# Designing a minibinder against RaiA

Let's begin with a proline. It sits beside a glutamate in a loop of our target, the ribosome-associated translation inhibitor RaiA from Muribaculaceae, and a helix of our 63-residue minibinder lies against it.

Here is the target: MEVKIQAIHFDIADKLVSFINKKAERLARHNVNISTVDVTLKVVKPETAMNKEALVKVAVPQQDDFVATKIADTFEEAIDLCLEAIERQLEKKKDRK

And here is the starting binder: MTKEEREERRERNEKRIKRIKEKLRAKGKSDEEISAIFMEAYRKHAGYDDEPAFKALEKIANQ

A model of the two together, with the target as the first chain:
């Protein structure tokens, strides 16, 4: 399982990289077919609250990607919201098969 | 973090941002200049939380 992280026009902190890797590994332990977790982060509307956007794309072989985009006050919250949405999508796929 | 804690953080951040913007406007900064100043702070300091970015912005605003 590979984790890809892209920070758009900002210098991502080591603590945030560690947070993302930890969350991606947890997701992979609960969903054995995940090949890639791709996280893209950017600041939107810089002089406002709710200005951290996360786009998370999860790849599973032979399936379309599972994608979520969320905006929150922090990147960690935005990422958690994305992963919660993706977990719900993954669970729906298991139940249908 | 609970929903209440997130809302309190949001409110604190909103007040802090408002105060910084007011100080920059008092120094004659335009809305466009203020937006660029905020973006640069986030470019350098958008890590795990916003505290380093807010400290940098407050330093600029209080000069």
């Amino acid at each position: 399982m590979e984790v890809k992280i892209q920070a758009i026009h900002f210098d991502i902190a080591d603590k945030l990289v560690s947070f993302i890797n930890k969350k991606a590994e947890r997701l992979a332990r609960h969903n054995v077919n995940i090949s890639t977790v791709d996280v893209t982060l950017k600041v939107v509307k810089p002089e406002t609250a709710m200005n951290k956007e996360a786009l998370v794309k999860v790849a599973v072989p032979q399936q379309d990607d599972f994608v979520a985009t969320k905006i929150a006050d922090t990147f960690e919250e935005a990422i958690d919201l994305c992963l919660e949405a993706i977990e719900r999508q993954l669970e729906k796929k298991k139940d249908r098969k | 973090m609970t929903k209440e804690e997130r809302e309190e953080r949001r409110e604190r951040n909103e007040k802090r941002i408002k105060r910084i913007k007011e100080k920059l406007r008092a120094k004659g900064k335009s809305d466009e200049e203020i937006s660029a100043i905020f973006m640069e702070a986030y470019r350098k300091h958008a890590g795990y939380d916003d505290e380093p970015a807010f400290k940098a912005l407050e330093k600029i605003a209080n000069q």

That proline is Pro46, and the binder's Phe38, Met39 and Tyr42 gather around it from helix 2. The binder's helix 1 runs past the target's Ala49, Met50 and Asp73, while the loop after helix 2 meets the target's Phe10, Lys15 and Leu16. Every structure and binding effect here comes from computation, not from measurement.

Each mutant is built on the current lead, meaning the best design so far, and compared with it.

## 1. A46Y and G47F

We start in the binder's loop with A46Y and G47F, which together score level with the starting design. Tyr46 trades alanine's contact with the target's Phe10 for Lys52 and Phe75, and Phe47 rests on the target's Ala13. Binder Tyr42 gains a hydrogen bond while Arg43 loses one, so perhaps the effects cancel. We keep neither change.

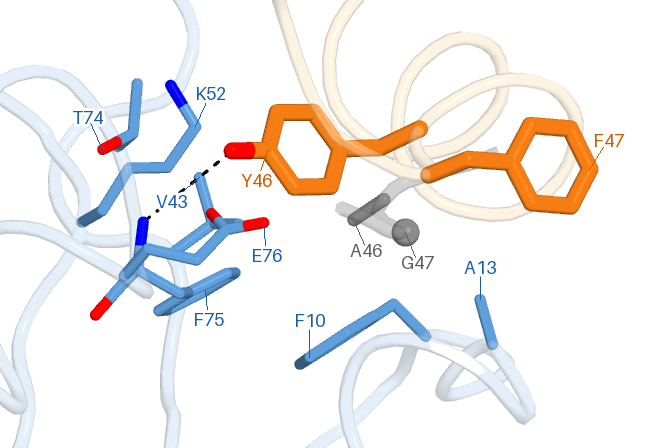
A46Y and G47F, with old side chains gray, new ones orange, and the target's Phe10, Ala13, Val43, Lys52 and Phe75 blue. Throughout, dashed lines are the polar contacts of just the one model drawn; only those that persist from model to model count as bonds in the text.

## 2. A46W

A46W also ties in the prediction. Alanine touches the target's Phe10, but the tryptophan cannot be placed reliably, so contacts offer no explanation. Alanine stays.

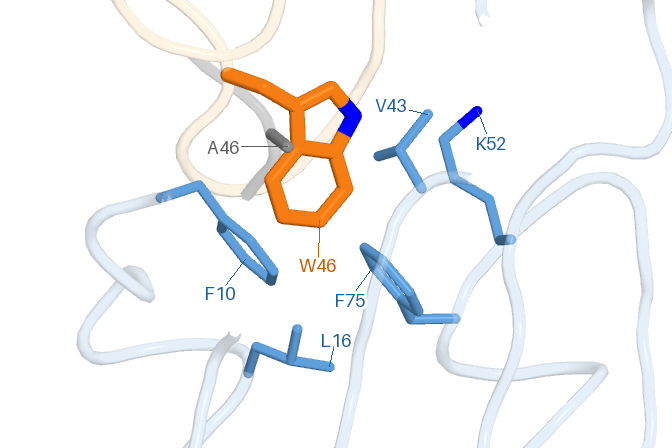
A46W near the target's Phe10, Leu16, Val43, Lys52 and Phe75.

## 3. F38W

On helix 2, F38W makes no real difference in silico. Tryptophan covers the target's Pro46 and Glu47, as phenylalanine does, and adds a hydrogen bond to the proline's backbone. Other contacts come and go, with binder Met39 leaving Pro46, which may offset the gain. We don't keep it.

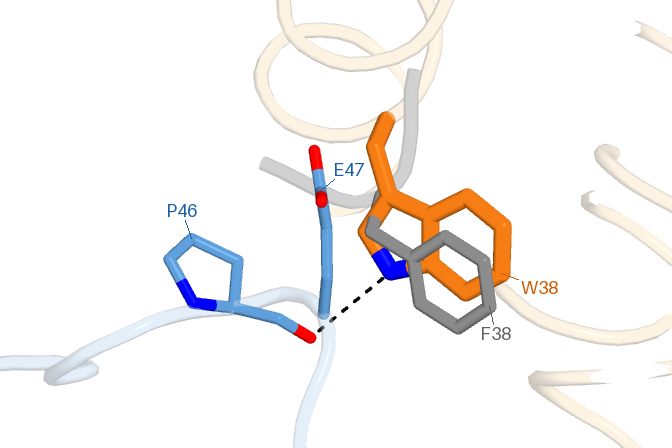
F38W beside the target's Pro46 and Glu47.

## 4. N13R

N13R, on helix 1, comes out ahead in the prediction. Asparagine has no lasting partner, whereas the longer arginine forms a salt bridge with the target's Asp73 and a hydrogen bond to its Asn51. These plausibly outweigh the nearby positive charge of target Lys52 and the loss of binder Arg43's backbone hydrogen bond. This becomes the current lead.

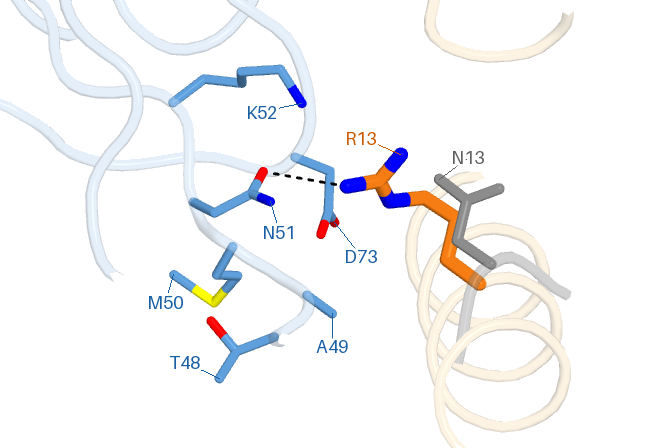
N13R among the target's Asn51, Lys52 and Asp73.

## 5. S35K

With S35K, on helix 2, the design is more likely to bind, by the model. Serine's hydrogen bond to the target's Glu47 gives way to a lysine lying along both Pro46 and Glu47. The longer chain probably covers this loop better, and we carry it forward.

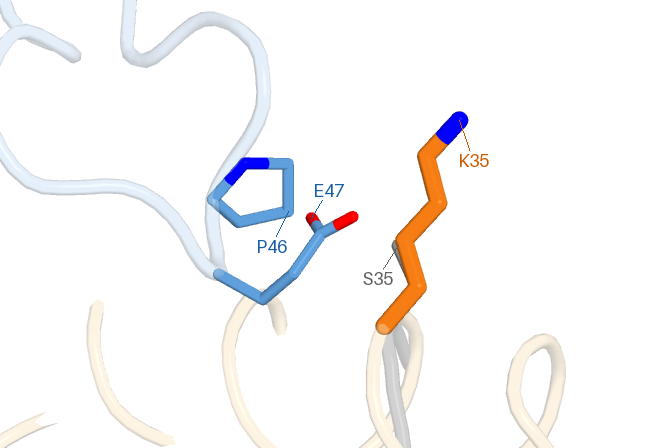
S35K with the target's Pro46 and Glu47.

## 6. G47S

Back in the binder's loop, G47S scores below the current lead. Glycine makes a backbone hydrogen bond with the target's Ala13, and in this mutant serine only grazes that residue. The missing bond, more than serine itself, may be the cost. Glycine stays.

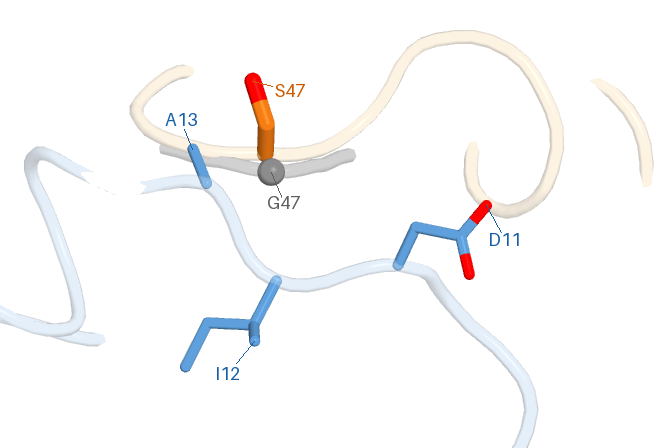
G47S alongside the target's Asp11, Ile12 and Ala13.

## 7. R10E and I17P

Together, R10E and I17P underperform badly in silico. In the current lead, Arg10 touches the target's Met50 and pairs with its Asp73, while Ile17 covers its Thr48 and Ala49. Neither replacement has a dependable modelled position. Glutamate could repel Asp73 and proline could disrupt helix 1, but we can't separate these possibilities. Both changes are dropped.

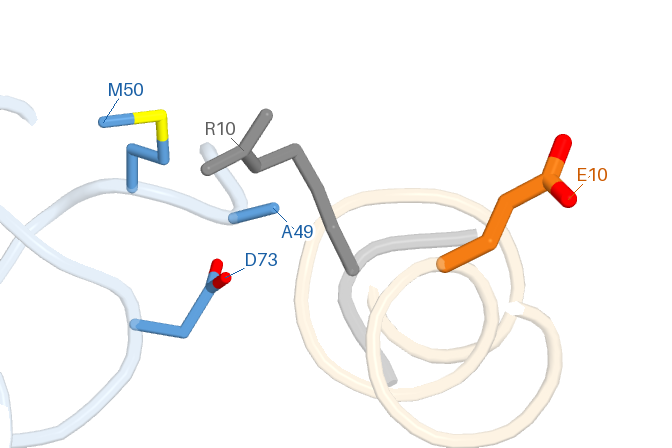
R10E, laid onto the earlier design's pose, with the target's Ala49, Met50 and Asp73.

## 8. A46L

The loop change A46L scores above the current lead. Alanine now only brushes the target's Phe10 and Asp11, but leucine settles against Phe10, Lys52 and Phe75. Since the tyrosine and tryptophan mutants bring no gain, this largely hydrophobic patch seems to suit a medium-sized aliphatic side chain. We keep leucine.

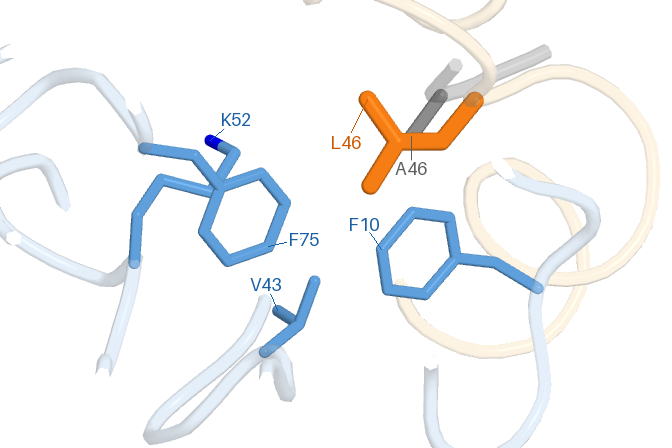
A46L amid the target's Phe10, Val43, Lys52 and Phe75.

## 9. F38Y

F38Y falls far behind in the prediction. Phenylalanine lies on the target's Pro46 and Glu47, while tyrosine's placement is uncertain. Size alone is an unlikely cause, given that tryptophan is tolerated. Perhaps the hydroxyl lacks room or a partner, though the contacts can't tell us. Phenylalanine stays.

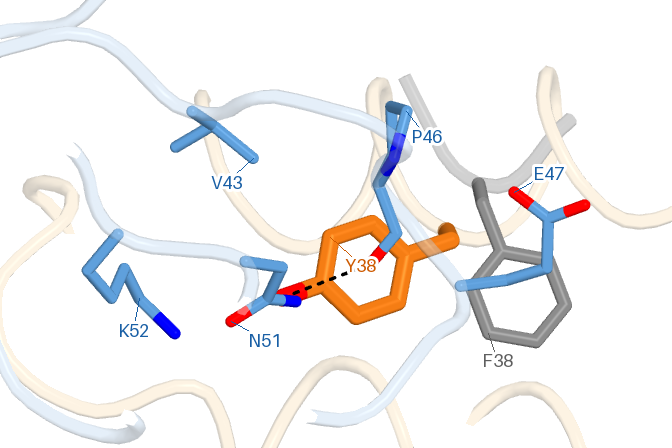
F38Y with the target's Val43, Pro46, Glu47, Asn51 and Lys52.

## 10. E11K and G47S

Pairing E11K with G47S leaves the prediction about where it is. On helix 1, neither glutamate nor lysine at position 11 steadily engages the target. This time Ser47 preserves the backbone bond to the target's Ala13 and also leans on that residue, so its behavior seems to depend on context. The current lead stands.

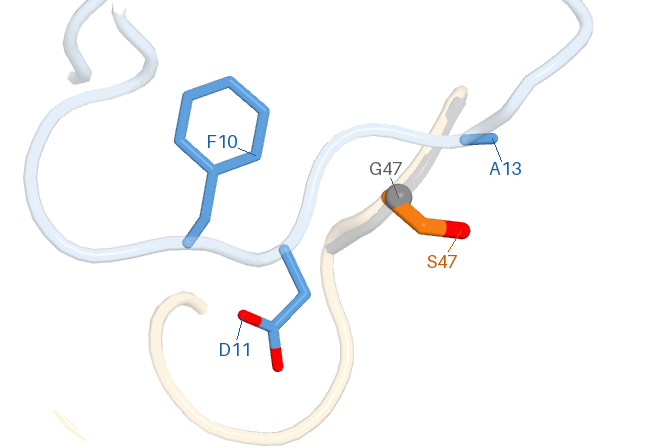
G47S near the target's Phe10, Asp11 and Ala13.

## 11. M39A and G47S

M39A with G47S outperforms the current lead in silico. On helix 2, alanine still reaches the target's Pro46, as methionine does, and Ser47 again holds the backbone bond and adds contact with target Ala13. The other serine mutants hint that trimming position 39 matters, but we haven't seen that change alone. Both go forward.

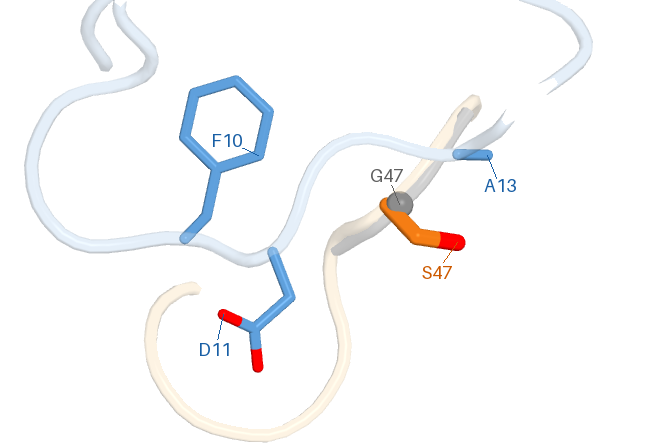
G47S with the target's Phe10, Asp11 and Ala13.

## 12. R9F and L46E

R9F plus L46E is much less likely to bind, by the model. On helix 1, Phe9 exchanges arginine's salt bridge to the target's Glu77 for contact with Asp73 and Thr74. Glu46 loses leucine's hold on the target's Lys52 and Phe75 and, despite a new backbone bond to target Asp11, puts negative charge beside that acid. Binder Ser47 also loses its backbone bond. The glutamate looks ill suited, but either change could contribute, and we keep neither.

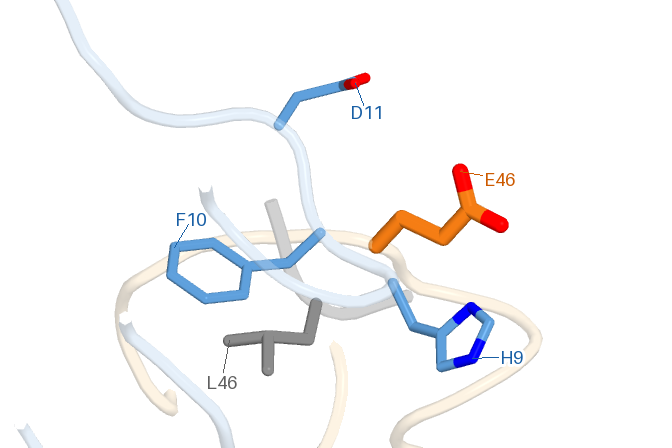
L46E, with the old binder laid onto the new pose, by the target's His9, Phe10 and Asp11.

## 13. Y48K

Y48K, in the binder's loop, scores far below the current lead. Tyrosine spreads across the target's Lys15, Leu16 and Glu76, hydrogen-bonding to the last. Lysine gives all that up and sits near the positive Lys15, while binder Ser47 lets go of target Ala13. Lost packing and repulsion probably combine, so tyrosine stays.

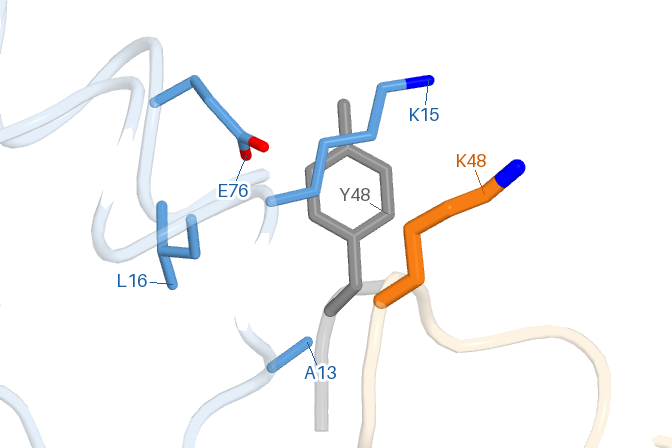
Y48K among the target's Ala13, Lys15, Leu16 and Glu76.

## 14. Y42F and L46F

The mutant with Y42F and L46F comes out far behind in the prediction. On helix 2, Phe42 still meets the target's Val43 and Pro46 but lacks the hydroxyl that bonds to Asn51. Phe46 has the same partners as leucine. The lost bond, the bulkier ring at 46, or both may be responsible. We discard the pair.

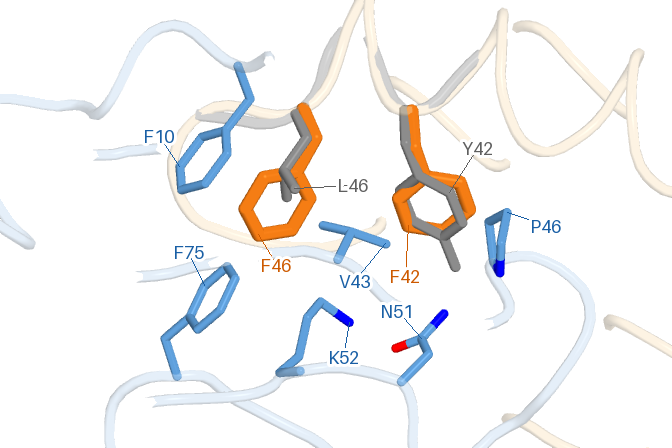
Y42F and L46F with the target's Phe10, Val43, Pro46, Asn51, Lys52 and Phe75.

## 15. R9F and E14K

On helix 1, R9F and E14K together score above the current lead. Phe9 again leaves the target's Glu77 for Asp73 and Thr74, and Lys14 rests on target Ala49, which glutamate hardly reaches. Binder Lys21 gains a hydrogen bond to the target's Glu47 backbone, though Leu46 slips off target Lys52. We keep both without knowing which helps, and L46E now looks the likelier culprit in mutant 12.

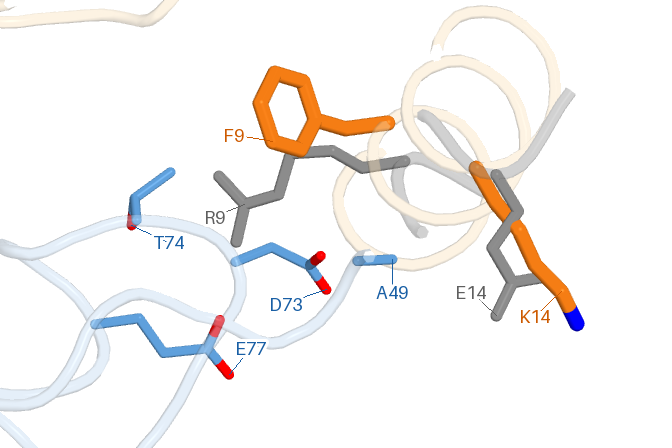
R9F and E14K beside the target's Ala49, Asp73, Thr74 and Glu77.

## 16. K35V and A39F

K35V with A39F underperforms by a wide margin in silico. Both helix 2 positions retain their partners, the target's Pro46 and, for position 35, Glu47. The losses appear on helix 1, where Arg10 leaves target Met50 and Arg13 loses its bond to target Asn51 and its packing on Asp73. The new shapes may shift the whole binder. Neither is kept.

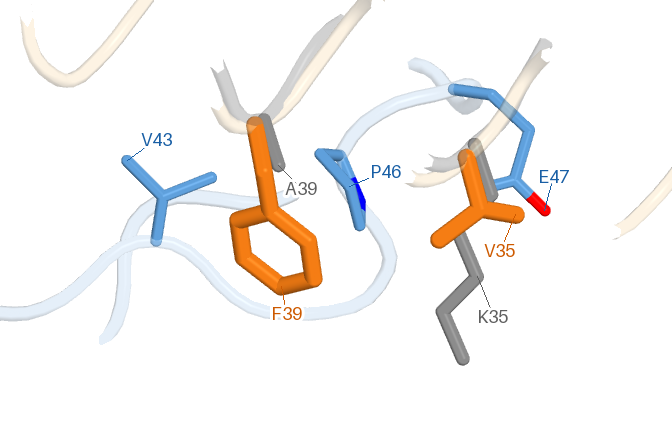
K35V and A39F near the target's Val43, Pro46 and Glu47.

## 17. R10P

R10P makes binding less likely, by the model. Arginine's contact with the target's Met50 and its salt bridge to Asp73 disappear, and proline merely skims that aspartate. The lost contacts could explain this, possibly along with strain in helix 1. Arginine stays.

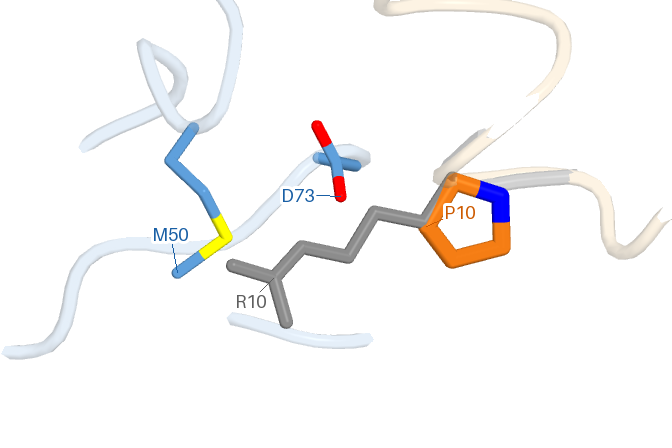
R10P with the target's Met50 and Asp73.

## 18. R10E

On its own, R10E lands far behind in the prediction. Glutamate still touches the target's Met50, but the salt bridge to Asp73 becomes a meeting of negative charges. That repulsion may be why it costs more than proline does. We retain arginine.

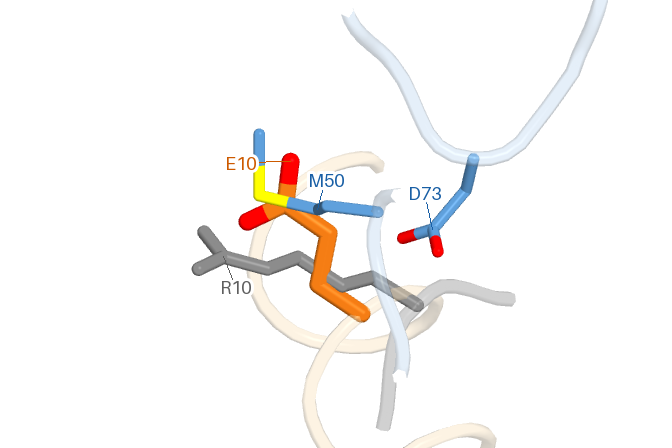
R10E beside the target's Met50 and Asp73.

## What this target wants

The overall best is mutant 15, which carries R9F, N13R, E14K, S35K, M39A, A46L and G47S. It comes out far ahead of the start in the prediction, with a confidently modelled interface.

Here is its sequence: MTKEEREEFRERRKKRIKRIKEKLRAKGKSDEEIKAIFAEAYRKHLSYDDEPAFKALEKIANQ

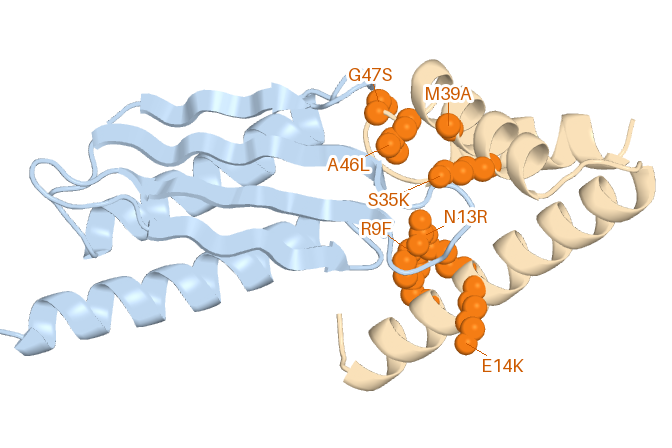
The whole final complex, with the target pale blue, the binder pale orange, and side chains that differ from the start as orange spheres.

So what do we take home? On helix 1, the predictions favor arginines at binder positions 10 and 13, both paired with the target's Asp73. Phe9 and Lys14 are favored as a pair, while Ile17 and Lys21 lie along the target's loop from Glu47 to Ala49.

Around the target's Pro46, they favor a long lysine at binder position 35 and phenylalanine at 38, where tryptophan is tolerated. A small residue at 39 and a hydrogen-bonding tyrosine at 42 also look preferable, though that evidence comes from paired changes.

In the binder's loop, they favor leucine at 46 against the target's Phe10 and Phe75, a backbone at 47 that bonds to its Ala13, and tyrosine at 48 across its Lys15, Leu16 and Glu76.

The predictions disfavor like charges facing each other: glutamate at binder position 10, lysine at 48 and probably glutamate at 46. They also argue against proline at 10, tyrosine at 38, and valine at 35 combined with phenylalanine at 39.